Designing a minibinder against a Bacillales cupin domain-containing protein

Target sequence: MNLERLEQAFGSLVSPTPAQLRHALVSLSPCMEQLGPYIPEPLNLPYGRKVLFSTPHVEVVLIHLPTEQESIPHNHGDSFGWELVVSGTLTNMIYVQTNNENEVLRAQTTHVSTGEYYFVEPGEIHAIRNNGQSPVVSINVYSPPLRNCRQYCPFEPTT

Starting binder sequence: SEAERRREFRRLHKEAVKKLVAVVNNNVGSPRFKRARRRLIRALRRVAKKFPDRADDYRRVIKQVEAYNGKDRREQARALQDALDEI

A model of the two together, with the target as the first chain:
């Protein structure tokens, strides 16, 4: 995986549709074994995160989620995207907001295996977790590039 | 399409799950609790009707909602949340 391949896949996209963005992401499949040197280690987060490529219209991010690690529930602002699992099995937890703007309730859990991907709806709130025995690596693509992402707190019943 | 059907399922399921908040945040026996429980059960039945392949799961969760008594509010709320999450 090098800059030339990323430029070929994403560089000409202008306000791409979900299908166009997906096709560009899938075109990287022959290069997935080349990701090893780029896999980010966690530093200040429970997971590693590295922007591989960015234009005014798309952002490509590599994620490394070690075993038993979990993200905070968050959205992706107004962006949509695709998350392709390259290694491991990702647990995807979808949330709904309560009447409090910062509070979310877990509503649905899905599992995304190696070679599978899922669509990120604009405004969707989710968290990711690794319940497996090996690291999760994913390539995530968004359009437009991520801005104004929010984090949320899990719902707790009142006492 | 199947993608549209999946998106509609997620939308309706999330709207139903949201109604759990009012059930677990009100005292059992109060008028607000009774209304919240009815609203949650009605919402779960609506999703089950539109998605009959999941109807048994919704019926199971409805029975758990009917059995909710608030004696261990956090534990029972988590159990309901987990049961909904499994659908």
């Amino acid at each position: 995986m090098n800059l030339e391949r990323l430029e070929q896949a994403f560089g000409s996209l202008v306000s791409p549709t979900p299908a166009q963005l997906r096709h560009a992401l899938v075109s990287l499949s022959p290069c997935m074994e080349q990701l090893g040197p780029y896999i980010p280690e966690p530093l200040n987060l429970p997971y590693g995160r590295k922007v591989l490529f960015s234009t005014p219209h798309v952002e490509v991010v590599l994620i490394h989620l070690p075993t038993e690690q979990e993200s905070i529930p968050h959205n992706h602002g107004d962006s949509f995207g695709w998350e392709l699992v390259v290694s491991g099995t990702l647990t995807n937890m979808i949330y709904v907001q309560t009447n409090n703007e910062n509070e979310v309730l877990r509503a649905q859990t899905t599992h995304v295996s190696t070679g599978e991907y899922y669509f990120v709806e604009p405004g969707e709130i989710h968290a990711i977790r690794n319940n497996g025995q090996s690291p999760v690596v994913s390539i995530n693509v968004y359009s437009p590039p991520l801005r104004n992402c929010r984090q949320y707190c899990p719902f707790e019943p009142t006492t | 399409s199947e993608a549209e059907r999946r998106r509609e399922f997620r939308r309706l399921h999330k709207e139903a799950v949201k109604k759990l908040v009012a059930v677990v945040n009100n005292n059992v026996g109060s008028p607000r609790f009774k209304r919240a429980r009815r609203r949650l059960i009605r919402a779960l039945r609506r999703v089950a009707k539109k998605f009959p392949d999941r109807a048994d799961d919704y019926r199971r969760v409805i029975k758990q909602v009917e059995a909710y008594n608030g004696k261990d509010r956090r534990e029972q709320a988590r159990a309901l949340q987990d049961a909904l999450d499994e659908i």

The site combines strands of the cupin protein with nearby loops. The binder's first helix lies across target Ile94, Val96, Leu105 and Ala107 and reaches Phe155 and Thr158. Its fourth helix meets the target strand from Leu105 to Thr109 and the loop around Pro157. The binder has 87 residues, so higher numbers always belong to the target, and lower ones belong to the binder unless marked otherwise.

All structures and binding outcomes here are computed predictions, not experimental measurements. Each design is made from, and compared with, the incumbent, meaning the best design so far.

1. Problem: Asn25, on the first helix, rests against target Phe155 and hydrogen bonds to the side chain and backbone of Thr158. What does N25Y do? Solution: Predicted affinity is much lower. Tyr25 keeps Phe155 and finds a hydrogen bond to Glu103, but gives up Thr158. Contacts also disappear at Arg10, Val21 and Gln81, suggesting that the bulky ring shifts how the binder sits.

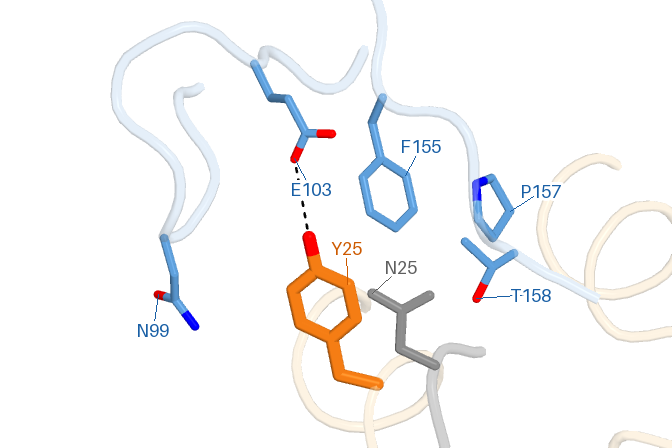
N25Y beside target Glu103, Phe155 and Thr158, with the old side chain in gray, the new one in orange and target residues in blue. Only one of the repeated predictions is pictured each time, with dashes for its possible hydrogen bonds; a bond that most other predictions lack is treated as absent in the text.

2. Problem: Lys14 lies against target Val96, and Asn25 against Phe155 and Thr158. How does the hydrophobic pair K14M and N25I fare? Solution: It is predicted to weaken binding. Met14 spreads over Ile94, Val96 and Ala107, while Ile25 retains only Phe155. Losing the Thr158 hydrogen bonds may outweigh the added packing, although neither edit is tested alone.

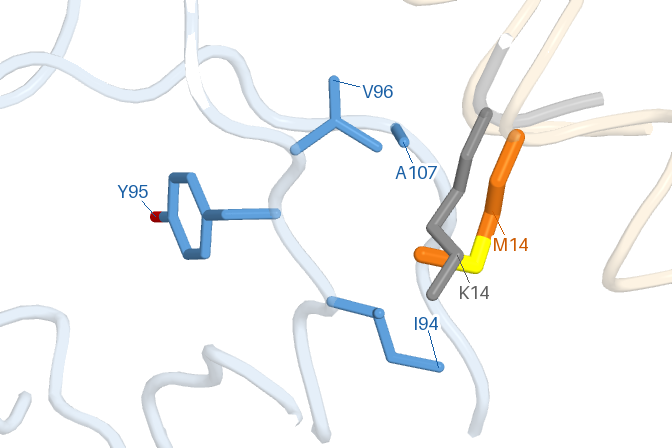
K14M with target Ile94, Val96 and Ala107.

3. Problem: Lys14 touches target Val96, while Arg73, on the fourth helix, meets Pro157 and hydrogen bonds to the Thr158 backbone. What follows from K14R with R73Y? Solution: This design is a far poorer predicted binder, with no reliable placement on the target. Tyrosine may be unable to reproduce arginine's bond to the loop, but there are no dependable contacts to explain the result.

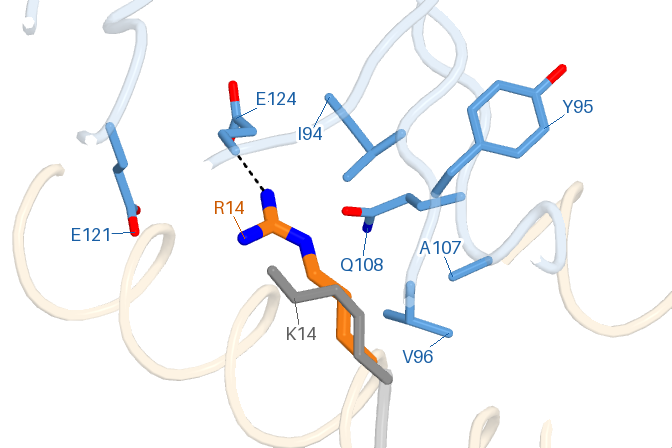
K14R near target Ile94, Val96, Glu121 and Glu124.

4. Problem: Lys14 contacts target Val96, Leu20 grazes Leu105, Val21 meets Thr98 and Phe155, and Arg74 leans on Pro157. What happens with K14G, L20E, V21L and R74A? Solution: The set is expected to reduce affinity sharply, and the modelled complex is uncertain. Glycine tends to destabilize helices, and glutamate brings charge near a hydrophobic target residue. Either could contribute, as could the other edits.

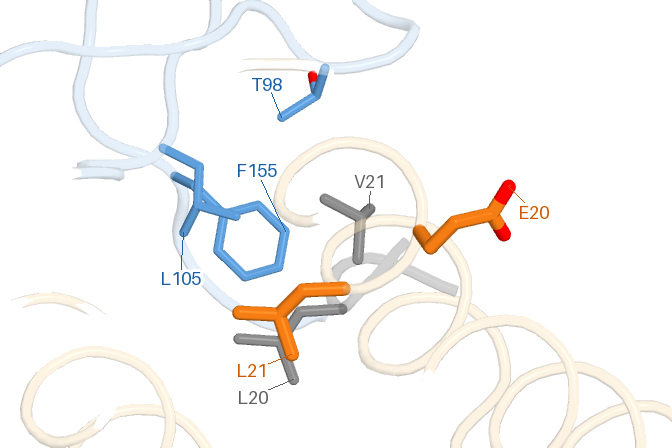
V21L and L20E, overlaid on the earlier design's pose, with target Thr98, Leu105 and Phe155.

5. Problem: Arg7 and Phe9 only brush target Glu121 and Gln108, respectively. Lys14 sits on Val96, and Arg73 on Pro157 and Thr158. What is the effect of R7E, F9N, K14L and R73H? Solution: Together they are predicted to be very harmful, leaving no trustworthy binding geometry. Glu7 might repel Glu121, and histidine might fall short of the loop, but the individual effects cannot be separated.

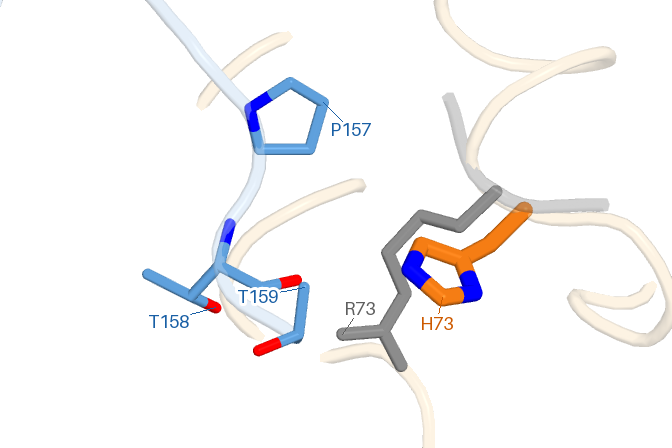
R73H, overlaid on the earlier design's pose, with target Pro157, Thr158 and Thr159.

6. Problem: With Phe9 skimming target Gln108 and Lys14 against Val96, what do F9H and K14L do as a pair? Solution: Predicted affinity is higher, and this design becomes the incumbent. Leu14 covers Ile94, Val96 and Ala107, a hydrophobic patch that plausibly suits it better than lysine, though His9, still only skimming Gln108, may contribute. His13 gains contact with Gln108. In the target loop, Thr158 loses its hydrogen bonds to Asn25 and gains one from Arg73, which leaves Pro157. The Asn25 bonds therefore seem dispensable, and K14L alone is unlikely to explain design 5.

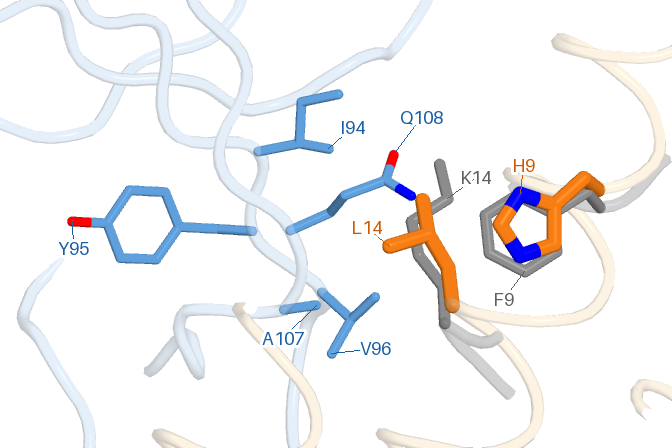
K14L and F9H with target Ile94, Val96, Ala107 and Gln108.

7. Problem: In the incumbent, Arg10 lies on target Ile94 and forms salt bridges with Glu121 and Glu124. How does R10W compare? Solution: This single edit is predicted to weaken binding greatly, and the binder has no well-defined position. Arginine offers both a carbon chain for Ile94 and a positive tip for the acidic loop. A rigid, neutral tryptophan probably cannot serve both roles.

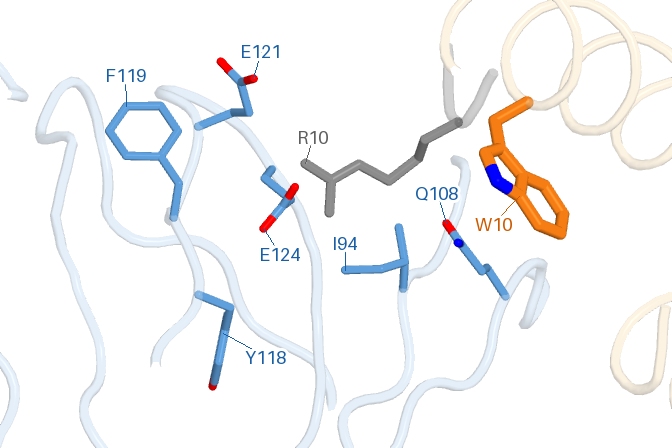
R10W among target Ile94, Tyr118, Glu121 and Glu124.

8. Problem: Gln81, on the fourth helix, touches target Leu105 and hydrogen bonds to the Arg106 backbone. What does Q81I bring? Solution: It is expected to enhance affinity greatly, and joins F9H and K14L in the incumbent. Ile81 nestles against Leu105, Phe155 and Pro157. Its branched hydrocarbon side chain appears to bridge the hydrophobic faces of strand and loop, more than repaying the lost hydrogen bond.

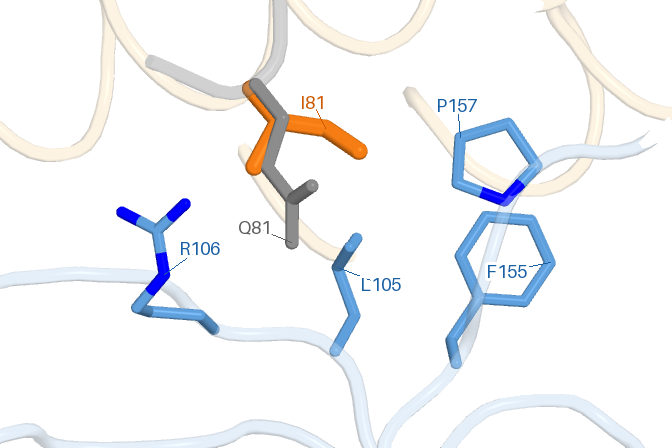
Q81I with target Leu105, Arg106, Phe155 and Pro157.

9. Problem: Arg73 now makes only glancing contact with target Thr158 and Thr159, as Leu84 does with Ala107. What comes of the aromatic edits R73W and L84F? Solution: The result is a much poorer predicted binder. Trp73 merely grazes Pro157 and Phe84 grazes Ala107, while Val17 gains Val96. The larger rings find little extra packing, but the contacts do not explain so large a drop.

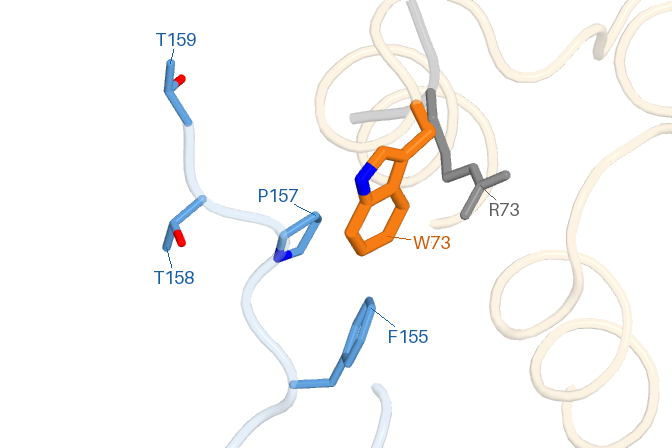
R73W beside target Phe155, Pro157, Thr158 and Thr159.

10. Problem: Asn25 and Arg73 lightly touch the target's terminal loop, and Ile81 contacts Leu105, Phe155 and Pro157. Asp85 forms a salt bridge with Arg106 and hydrogen bonds with Gln108 and Thr109. How do N25Y, R73L, I81V and D85T fare? Solution: Predicted affinity is far lower. Tyr25 reaches Thr98, Asn99, Glu103 and Phe155, and Leu73 brushes Thr158. The shorter Val81 loses Phe155 and Pro157, while Thr85 keeps only the backbone-to-backbone bond with Thr109 from the polar network. These fourth-helix losses may outweigh the tyrosine's gains.

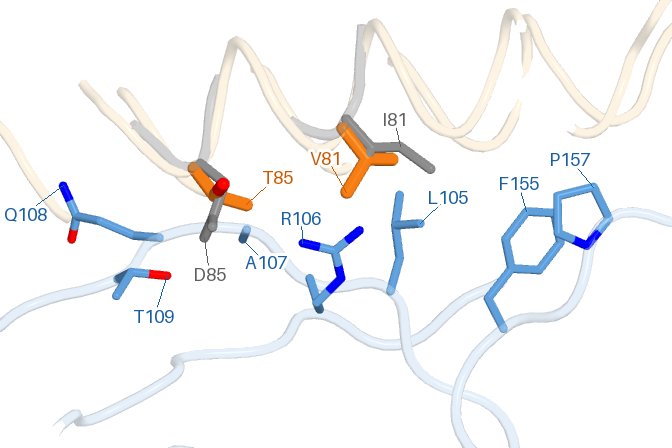
D85T and I81V with target Leu105, Arg106, Thr109, Phe155 and Pro157.

11. Problem: Leu14 covers target Ile94 and Val96, and Asp85 bonds with Arg106, Gln108 and Thr109. What happens when L14V and D85S shorten both? Solution: The pair is predicted to be harmful. Val14 scarcely reaches its patch. Ser85 hydrogen bonds to Arg106 and keeps the backbone link to Thr109, but the salt bridge and the other strand hydrogen bonds are gone. Either loss could account for the decline.

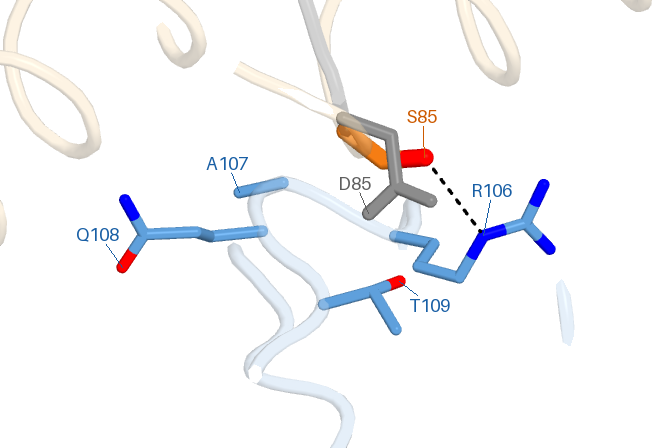
D85S with target Arg106, Gln108 and Thr109.

12. Problem: Glu8 has no lasting target contact, Leu14 and Lys18 both meet target Val96, and Asp82 pairs with Arg106. What do E8D, L14E, K18P and D82E do? Solution: They are expected to reduce affinity severely, and no dependable complex emerges. Likely causes include a negative charge facing the hydrophobic patch and a proline interrupting the first helix's backbone hydrogen bonds.

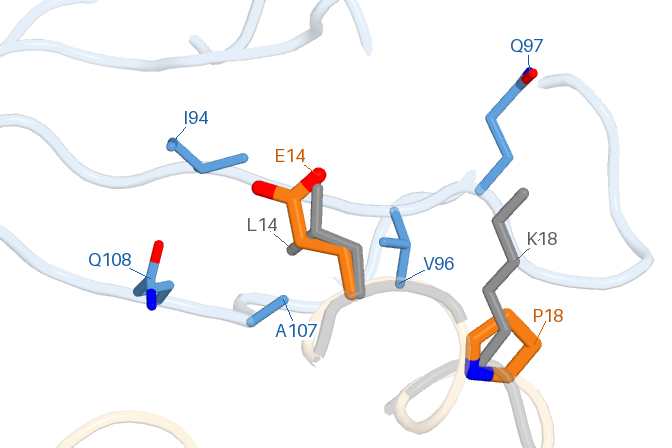
L14E and K18P, overlaid on the earlier design's pose, with target Ile94, Val96 and Ala107.

13. Problem: Val17 sits against target Leu105 and Ala107, and Lys18 against Val96. Asn27, in a loop, and Ala48, on the second helix, make no consistent target contact. What follows from V17T, K18D, N27D and A48E? Solution: This is a far poorer predicted binder. Thr17 keeps the same partners, while Asp18 only skims Val96 and Gln97. A hydroxyl on a hydrophobic surface, the loss of lysine's long chain and the added negative charge are all possible costs.

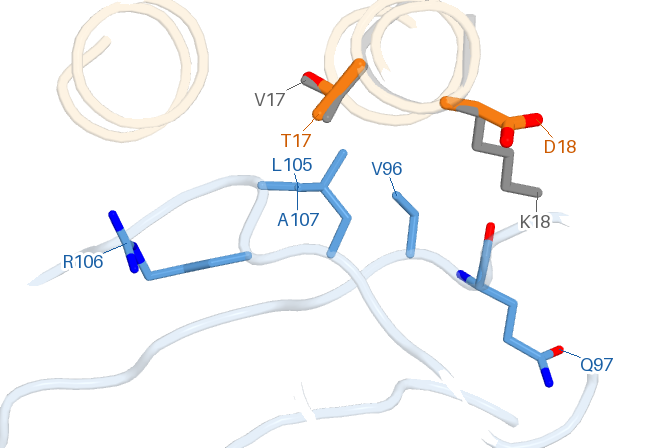
V17T and K18D with target Val96, Gln97, Leu105 and Ala107.

14. Problem: Lys18 touches target Val96, Val21 touches Thr98, and Arg74 brushes the terminal loop, where Arg78 meets Pro157 and forms a salt bridge with Glu156. How do K18Y, V21T, R74M and R78I compare? Solution: They are predicted to weaken binding greatly, and the binder cannot be placed with confidence. Removing both arginines near the acidic Glu156 may matter, as may making position 21 polar.

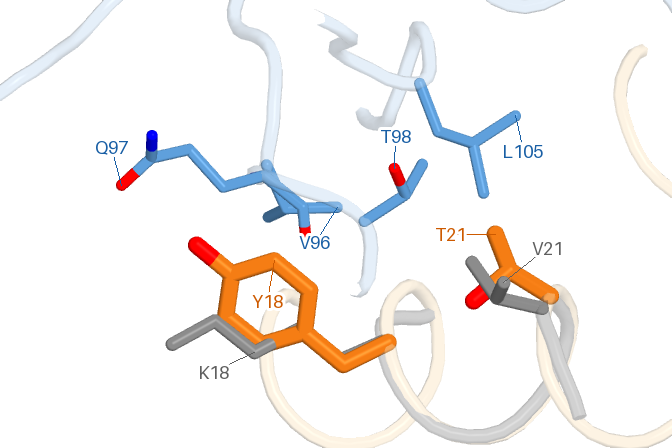
K18Y and V21T, overlaid on the earlier design's pose, with target Val96, Thr98 and Leu105.

15. Problem: Ala3 and Asn27 have no regular target partner, while Val21 rests on target Thr98 and Ala77 on Pro157. What is the effect of A3E, V21I, N27P and A77V? Solution: The set is predicted to be helpful, and all four edits enter the incumbent. Glu3 meets target Trp82, Ile21 extends to Leu105 as well as Thr98, Val77 stays on Pro157, and Pro27 remains off the interface. Arg10 gains Tyr118 and a salt bridge to Glu124, and Arg73 bonds to the Thr158 backbone. Fuller hydrophobic packing or a stiffer binder loop could be responsible, but no edit is isolated.

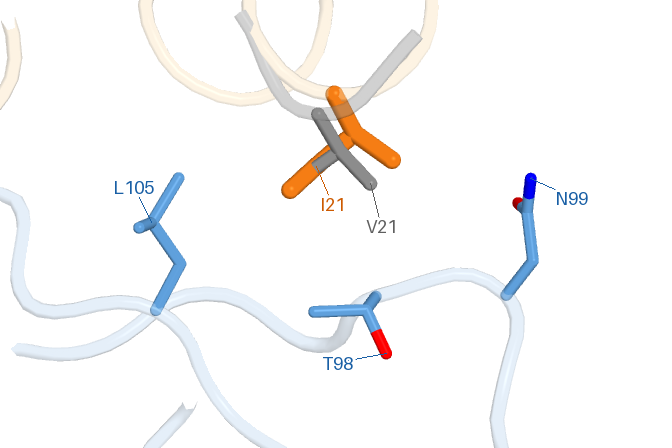
V21I with target Thr98, Asn99 and Leu105.

16. Problem: Leu14 still lies across target Ile94 and Val96. What does L14V do alone? Solution: It is predicted to be harmless, with affinity about unchanged, and the incumbent keeps Leu14. Val14 holds Val96 but not Ile94, so a smaller hydrophobic residue seems sufficient. This points to D85S as the likelier cost in design 11, although the surrounding sequence differs.

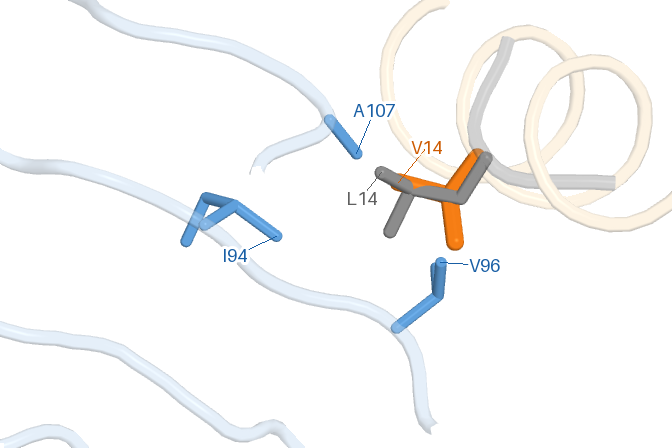
L14V with target Ile94, Val96 and Ala107.

The best overall is design 15, a far better predicted binder than the start, with a confidently modelled interface. It carries A3E, F9H, K14L, V21I, N27P, A77V and Q81I.

Final binder sequence: SEEERRREHRRLHLEAVKKLIAVVNNPVGSPRFKRARRRLIRALRRVAKKFPDRADDYRRVIKQVEAYNGKDRREQVRALIDALDEI

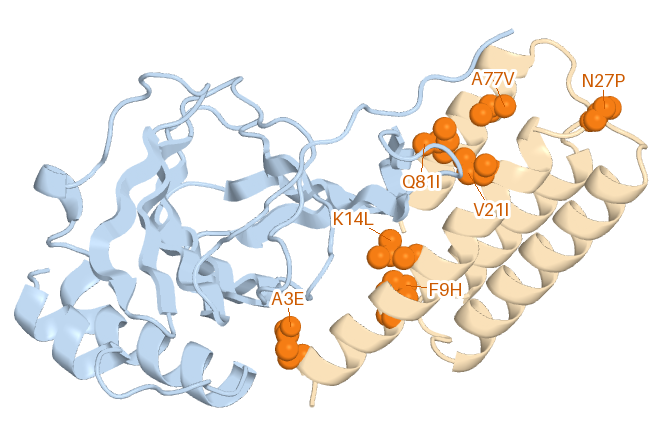
The whole final complex, with the target in pale blue, the binder in pale orange and side chains that differ from the start as orange spheres.

Against this target, the predictions favor a core of medium-sized aliphatic side chains. The clearest case is isoleucine at binder position 81, against target Leu105 and Phe155. Leucine or valine at 14 covers Val96, helped by the long chain of Lys18. Val17 on Leu105 and Ala107, Ile21 on Thr98 and Leu105, and Val77 on Pro157 complete the core, though their support comes from combined edits.

Around that core, the predictions favor keeping the polar anchors: Arg10 near target Glu124, His13 on the Ala107 backbone, Asp82 and Asp85 paired with Arg106, and Arg73 reaching Thr158. Asp85 also ties into the strand at Gln108 and Thr109. They disfavor tryptophan at 10 and tyrosine at 25. With less certainty, they also argue against replacing Asp85 or the fourth helix's loop-facing arginines, putting acidic or polar groups in the hydrophobic core, and placing glycine or proline within the first helix.